The target was RelE, an addiction module toxin from Candidatus Kaiserbacteria, and the binder was a nanobody.

Target sequence: MYSIVSSHRFSRSLKKIQTSGTFSTSAASNFELIVICLKRGQAVLTTRRDHALASDMSAYRECHIKGDLLLVYRRFDSELIIELVDIGTHAQIFG
Starting nanobody, numbered sequentially from its first residue: EVQLVESGGGVVQPGGSLRLSCVASRIIPLIGSIAWYRQTPGNQRDWLATITIEGNRDYADSVKGRFTVSRDNAKNTVYLQMNSLRPEDTALYYCRDVVFGYWGQGTLVTVSS

A model of the two together, with the target as the first chain:
Amino acid sequence: MYSIVSSHRFSRSLKKIQTSGTFSTSAASNFELIVICLKRGQAVLTTRRDHALASDMSAYRECHIKGDLLLVYRRFDSELIIELVDIGTHAQIFG
Amino acid sequence: EVQLVESGGGVVQPGGSLRLSCVASRIIPLIGSIAWYRQTPGNQRDWLATITIEGNRDYADSVKGRFTVSRDNAKNTVYLQMNSLRPEDTALYYCRDVVFGYWGQGTLVTVSS
Repeated sequence: MYSIVSSHRFSRSLKKIQTSGTFSTSAASNFELIVICLKRGQAVLTTRRDHALASDMSAYRECHIKGDLLLVYRRFDSELIIELVDIGTHAQIFG
Repeated sequence: EVQLVESGGGVVQPGGSLRLSCVASRIIPLIGSIAWYRQTPGNQRDWLATITIEGNRDYADSVKGRFTVSRDNAKNTVYLQMNSLRPEDTALYYCRDVVFGYWGQGTLVTVSS
């Protein structure tokens, strides 16, 4: 089972979307389900469109929480760690 | 890494009430399900109640009807209201963040005549 750690960037982004009211309860529920899957080393559901980020971000993965809300994460298999890197819309993460 | 902080424990007579609080200490708000547990010396932690971000609640049979879990998402706080307390409810009470797996340090509840 993997341990979850959060980057400073993730924590700031999450606090922003929670404070602004754009992080719905259904999005929070979906996020919890995604993290549970990651902790168990299970495949993220195909409806989450999980994939490796292209080009200079190839160590990172993104998956969809709800609509255009994304989770960016990394997996460290030898340490059994999932790092939550960022959360937000594509523009918020990559813009 | 993130610590949860329980509070509200104390000494109370049988039949009394206490309200426990669980607050994230600084870094990540409470965005997922939060569960309450209790532990007596030499025993495993027993699950008591869980509340989801949406407010759905589930209880162990041993506390159903006496304990109520609630949350105030604006204050980033989860509560455990404990009524009709009995001596067997004496324990160290913990909250746990289901998403990140964090535990608090615990708050002691003593029910004694």

All structures and binding effects described here were computed from models, and none has been tested at the bench.

Incorporating V to N at position 98 was predicted to boost affinity by a clear margin. This residue sits in CDR3. The starting nanobody had no reliably modeled placement on the target, so the contacts of V98 could not be read. In the mutant, the backbone of N98 formed a hydrogen bond to target K39. Because the backbone makes this bond, the side chain can only have helped indirectly; a polar group may simply be more at ease than V beside the charged residues E32 and K39. The mutant became the current lead.

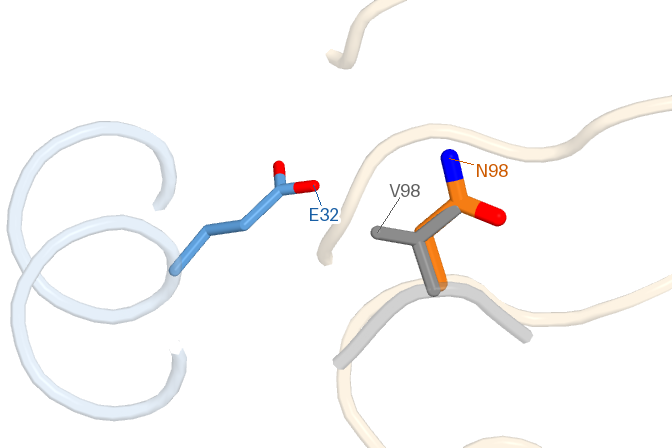
Close-up of V to N at position 98, with the old side chain gray, the new one orange and target residue E32 blue. In every panel, a dashed line is a polar contact in that particular model; some don't hold up in repeat predictions, and the text doesn't count them.

The binder with E to H at position 54 was predicted to underperform the current lead by a large margin. In CDR2 of the lead, E54 hydrogen-bonded to target S29. The mutant gave no dependable placement, so no contacts could be assigned to H54. One plausible reason is that H did not replace the hydrogen bond made by E. The lead kept E54.

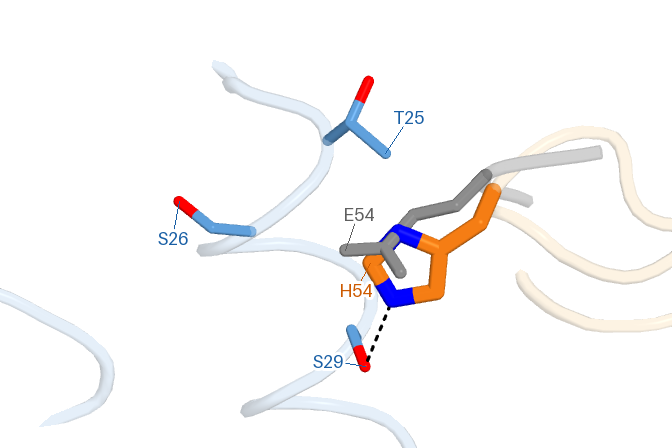
Close-up of E to H at position 54, with target residues T25, S26 and S29.

Relative to the current lead, the pair I to V at position 53 and E to H at position 54 probably bound worse, according to the models. Both residues lie in CDR2. I53 had packed against target T25, A28 and S29, next to the hydrogen bond from E54 to S29; after the substitutions, neither residue had a trustworthy set of contacts. The predicted loss was smaller than for H54 alone, which hints that V53 was not the main problem. Neither substitution was carried forward.

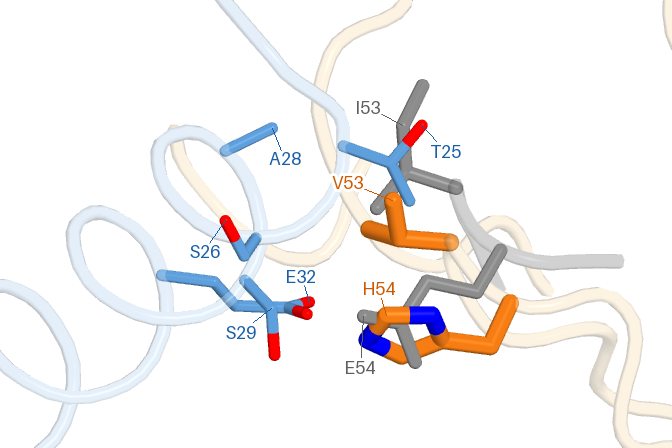
Close-up of I to V at position 53 and E to H at position 54, with target residues T25, S26, A28, S29 and E32.

Mutant: I to P at position 31 and E to H at position 54; predicted classification: strongly affinity-reducing. I31, in CDR1, had packed against target L14, F23 and F31, while E54 held its hydrogen bond to S29. The modeled complex was too uncertain to show what replaced either contact. Since H54 alone had already brought a large predicted loss, the share due to P31 could not be separated. The lead was unchanged.

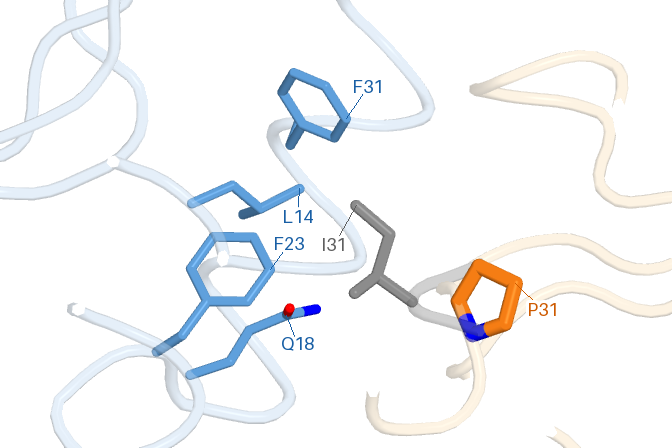
Close-up of I to P at position 31, with target residues L14, Q18, F23 and F31.

Incorporating I to V at position 53, E to H at position 54 and G to D at position 101 was predicted to boost affinity plainly. V53 packed against target T25 and S29, having given up the A28 contact of I53, and H54 packed against the same two residues in place of E54's hydrogen bond. In CDR3, G101 had made only marginal contact with K39, whereas D101 formed a salt bridge with it. The CDR2 pair had scored below this same lead without D101, so the added D accounts for the reversal, probably through its negative charge facing the positive K39. All three substitutions entered the new lead.

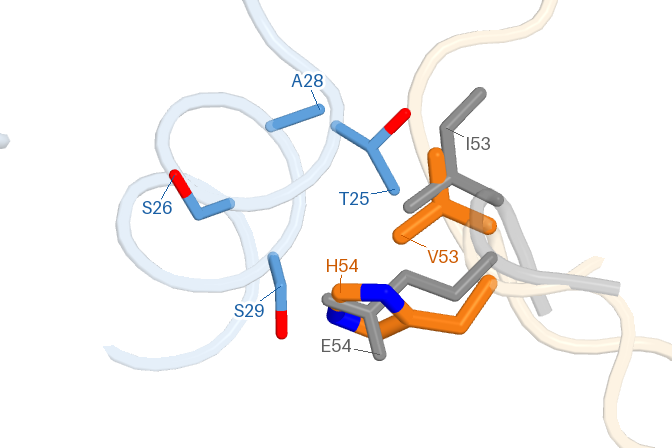
Close-up of I to V at position 53 and E to H at position 54, with target residues T25, S26, A28 and S29.

The binder with V to Y at position 99 was predicted to underperform the current lead by a large margin. V99, in CDR3, packed against target F31, E32 and V35, and its backbone hydrogen-bonded to K39. No firm placement emerged for the mutant. The much larger Y probably could not fit where the compact V had been. V99 stayed.

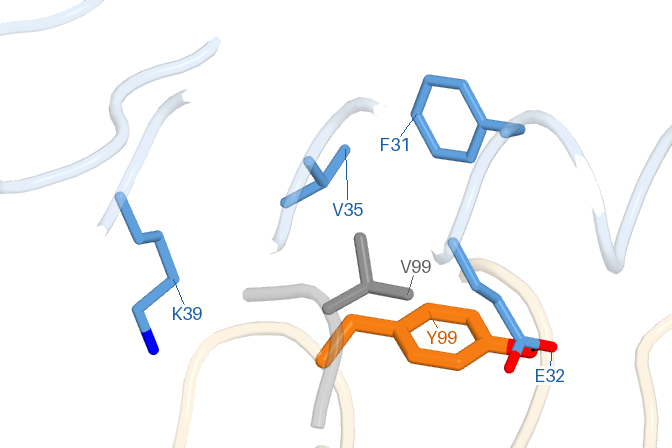
Close-up of V to Y at position 99, with target residues F31, E32, V35 and K39.

Relative to the current lead, V to D at position 53 probably bound far worse, as modeled. V53 had packed its small apolar side chain against target T25 and S29 from CDR2. With D53 the models did not agree on a usable interface. A negative charge is likely a poor substitute in a spot that had been filled by apolar side chains, first I and then V. The lead retained V53.

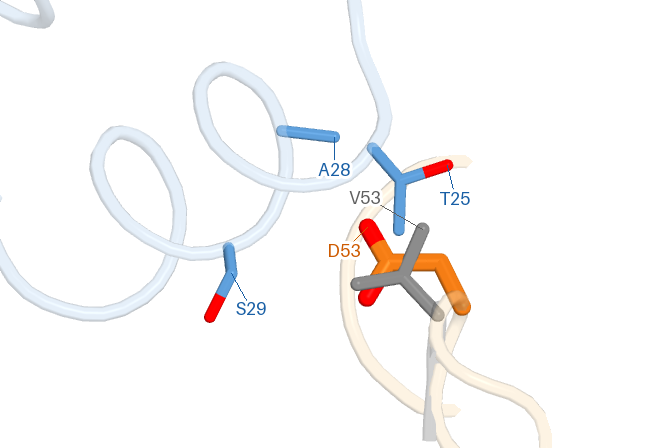
Close-up of V to D at position 53, laid onto the earlier design's pose, with target residues T25, A28 and S29.

Mutant: F to P at position 100; predicted classification: strongly affinity-reducing. F100 is a CDR3 residue whose ring packed against target F10. The mutant's placement was unresolved, so the fate of that contact is unknown. P is smaller and lacks an aromatic ring, which probably left F10 without a suitable partner. F100 was kept.

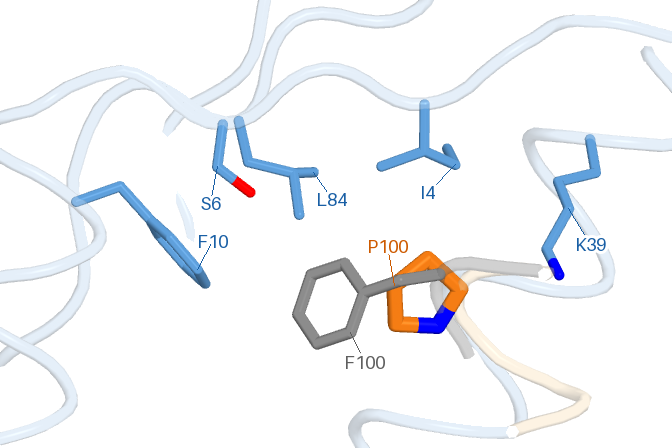
Close-up of F to P at position 100, laid onto the earlier design's pose, with target residues I4, S6, F10, K39 and L84.

Incorporating I to L at position 27, I to H at position 31 and S to G at position 33 was predicted to reduce affinity greatly. All three are in CDR1. In the lead, I27 packed against target K15, I31 packed against F23 and F31, and S33 bonded to E32 through both its backbone and its side chain. No contacts could be read with confidence afterward. G33 has no side chain with which to hydrogen-bond, and H31 is more polar than I, so either could have contributed, but the trial does not divide the blame. The lead was unchanged.

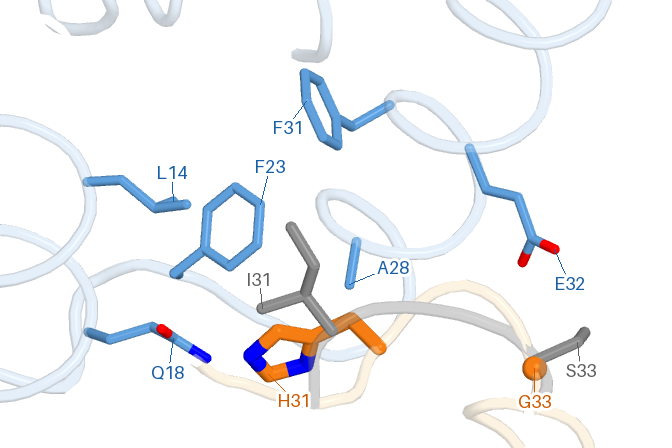
Close-up of I to H at position 31 and S to G at position 33, laid onto the earlier design's pose, with target residues L14, Q18, F23, A28, F31 and E32.

The binder with I to N at position 31, N to Y at position 98 and V to Y at position 99 was predicted to underperform the current lead by a large margin. These substitutions touched the packing of I31 on target F23 and F31, the backbone hydrogen bond from N98 to K39, and V99's packing on F31, E32 and V35 along with its own backbone bond to K39. The model offered no settled replacement for any of them. Y99 alone had already produced a large predicted loss, so N31 and Y98 cannot be judged here. None of the three was adopted.

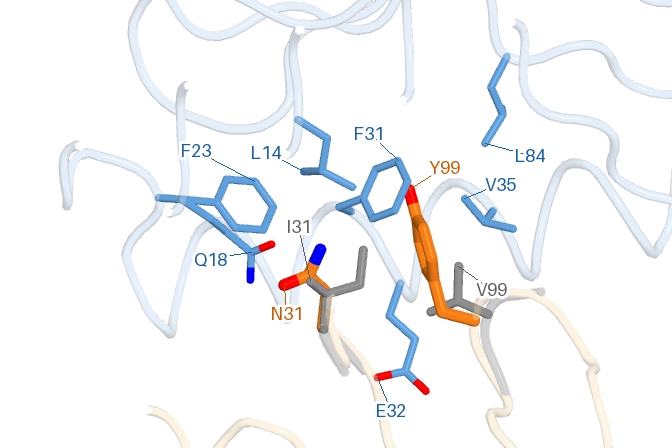
Close-up of V to Y at position 99 and I to N at position 31, laid onto the earlier design's pose, with target residues L14, Q18, F23, F31, E32, V35 and L84.

Relative to the current lead, I to L at position 27 and I to N at position 31 probably bound far worse, on the computed ranking. Here some contacts could be compared. L27 had no steady contact with the target, where I27 had packed against K15, and N31 kept F23 but lost F31. Polar N is probably a weaker match than I for two aromatic residues, although the effect of L27 remains entangled with it. The lead kept both I residues.

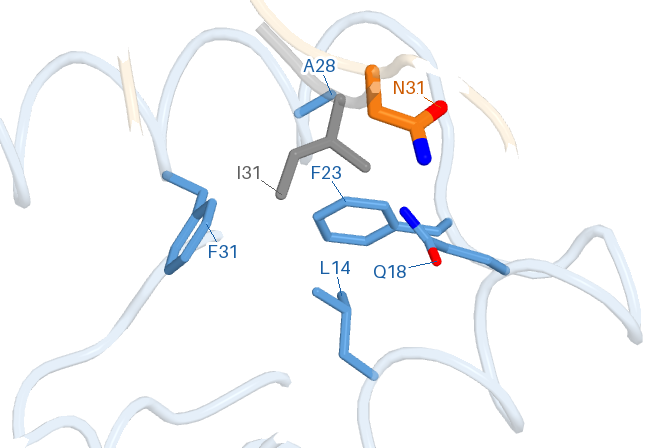
Close-up of I to N at position 31, with target residues L14, Q18, F23, A28 and F31.

Mutant: F to L at position 100; predicted classification: strongly affinity-reducing. F100 still packed against target F10 in the lead, and the mutant again lacked a credible placement. L is apolar, so greasiness alone did not appear to be enough; the missing aromatic ring is the likelier cause. F100 stayed in the lead.

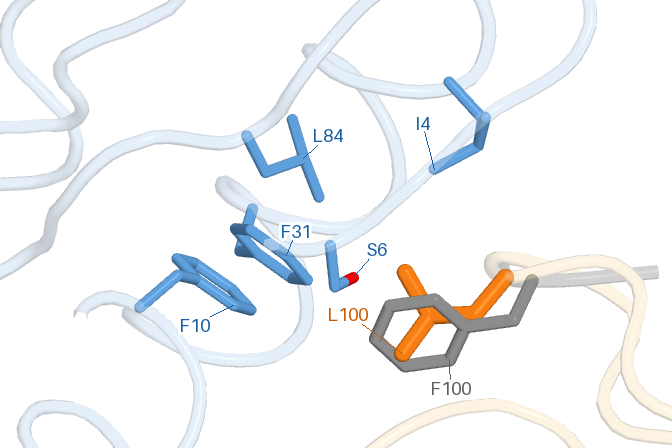
Close-up of F to L at position 100, with target residues I4, S6, F10, F31 and L84.

Incorporating G to I at position 32 and N to S at position 98 was predicted to reduce affinity by a plain margin. In CDR1, G32 had only grazed target E32, and I32 did no more. In CDR3, S98 kept the backbone hydrogen bond to K39 and gained another hydrogen bond to E32. The contacts therefore do not explain the loss, and the two substitutions were not tested apart. The lead kept G32 and N98.

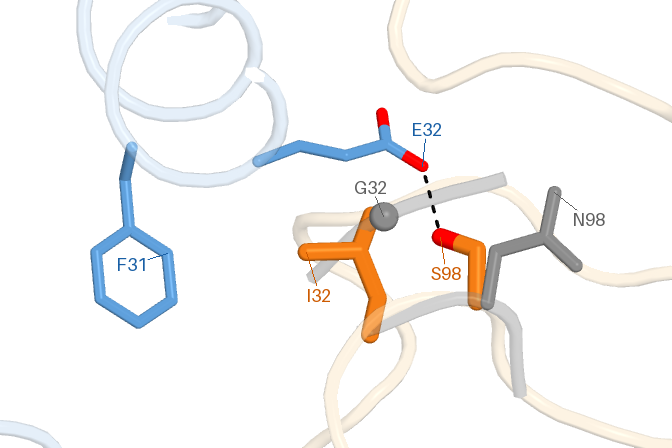
Close-up of N to S at position 98 and G to I at position 32, with target residues F31 and E32.

The binder with F to Y at position 100 was predicted to underperform the current lead by a large margin. Y kept an aromatic ring, yet the packing of F100 on target F10 was not replaced by any contact that could be modeled with confidence. The added hydroxyl makes Y larger and more polar, which may not suit this apolar contact. The lead was unchanged.

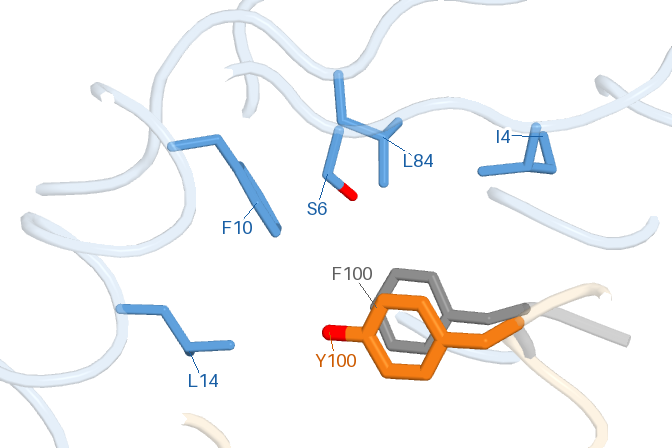
Close-up of F to Y at position 100, with target residues I4, S6, F10, L14 and L84.

Relative to the current lead, D to E at position 101 probably bound worse, by the computed estimate. D101 had a salt bridge with target K39. E101 preserved it and also packed against K39, so the listed contacts give no reason for the decline. E carries the same charge on a longer side chain, and that extra length is the only obvious suspect. D101 was retained.

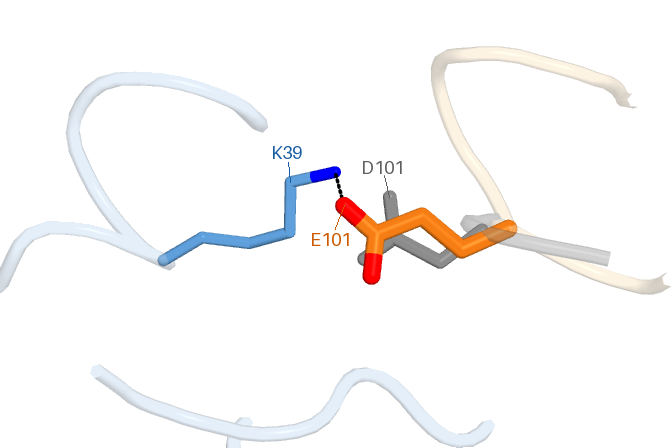
Close-up of D to E at position 101, with target residue K39.

Mutant: I to Y at position 28 and G to K at position 32; predicted classification: strongly affinity-reducing. Within CDR1, I28 had packed against target S11 and G32 had brushed E32. A positive K might have been expected to suit the negative E32, but the modeled placement was too unsure to show any such pairing. Both new side chains are much bulkier than the old ones, a possible reason for the loss, though the pair was not separated. Neither was carried forward.

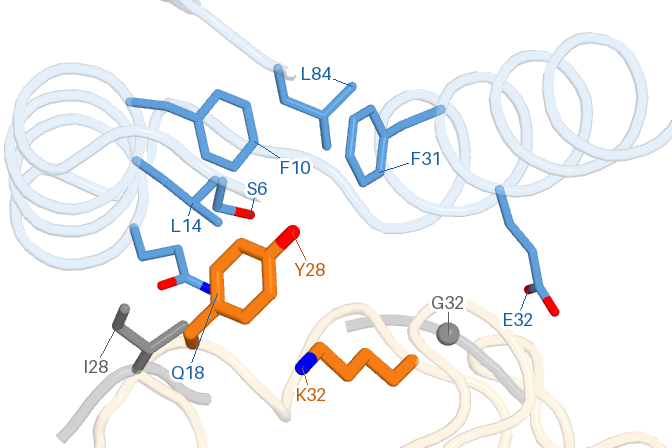
Close-up of I to Y at position 28 and G to K at position 32, with target residues S6, F10, L14, Q18, F31, E32 and L84.

Incorporating I to P at position 31 and H to E at position 54 was predicted to boost affinity clearly. P31 made only light contact with target L14, Q18, F23 and A28, in place of I31's packing on F23 and F31. E54 packed against T25 but not S29, and the contacts of I27 with K15 and V53 with T25 disappeared. Contacts were lost overall, so they do not explain the gain, and credit cannot be split between the two substitutions. Both entered the new lead.

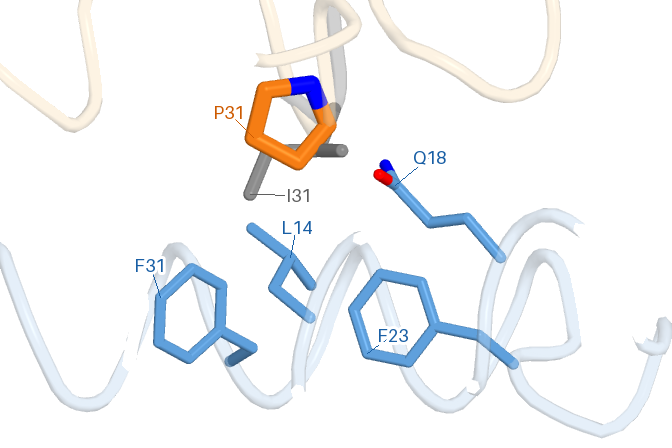
Close-up of I to P at position 31, with target residues L14, Q18, F23 and F31.

The binder with P to R at position 29 and E to G at position 54 was predicted to outbind the current lead by a clear margin. In CDR1, P29 had packed against target Q18; R29 instead formed a hydrogen bond to Q18 through its backbone. In CDR2, G54 scarcely met T25, where E54 had packed. P31, itself unchanged, now packed against F23 and F31. That regained apolar contact may have contributed, but the two substitutions were not separated. Both were carried forward.

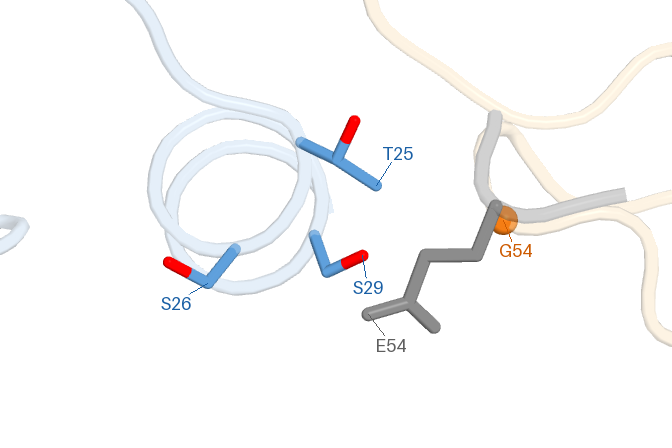
Close-up of E to G at position 54, with target residues T25, S26 and S29.

This last mutant was the best design overall, with a confidently modeled interface and a predicted affinity far better than the starting nanobody's. It differed from the start by P29R, I31P, I53V, E54G, V98N and G101D.

Final sequence: EVQLVESGGGVVQPGGSLRLSCVASRIIRLPGSIAWYRQTPGNQRDWLATITVGGNRDYADSVKGRFTVSRDNAKNTVYLQMNSLRPEDTALYYCRDNVFDYWGQGTLVTVSS

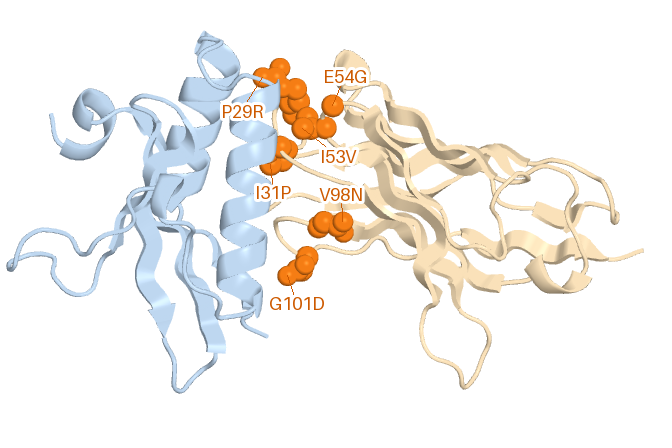
The whole final complex, with the target pale blue, the binder pale orange and the side chains that differ from the start shown as orange spheres.

The predictions favor a binder that meets this target chiefly through CDR3. Position 100 should be F, packed against target F10: P, L and Y each brought a large predicted loss on their own. Position 99 calls for a compact apolar residue such as V against F31, E32 and V35, and Y should be avoided. Position 101 favors D, whose negative charge pairs with K39; E kept the salt bridge but still ranked lower. N at position 98 was better than V, while S and Y were tried there only in losing combinations.

In CDR2, position 53 suits a modest apolar side chain, V in the final design, near A28 and S29, and a charged D is disfavored. Position 54 depends on its surroundings: H ranked poorly until D101 was present, and G was ultimately accepted.

The CDR1 lessons are less certain because every substitution there came in combination. The final design had P31 against F23 and F31, whereas combinations placing H or N there ranked far lower, as did an earlier one with P. S33, bonded to E32, and a small G32 seem worth keeping, as does I28, which finally packed against K15 and Q18. R29 bonded to Q18 through its backbone, so its side chain has no demonstrated role. One blemish remained: binder R96 lies close to K39, which has the same charge, so further positive charge near K39 is best avoided.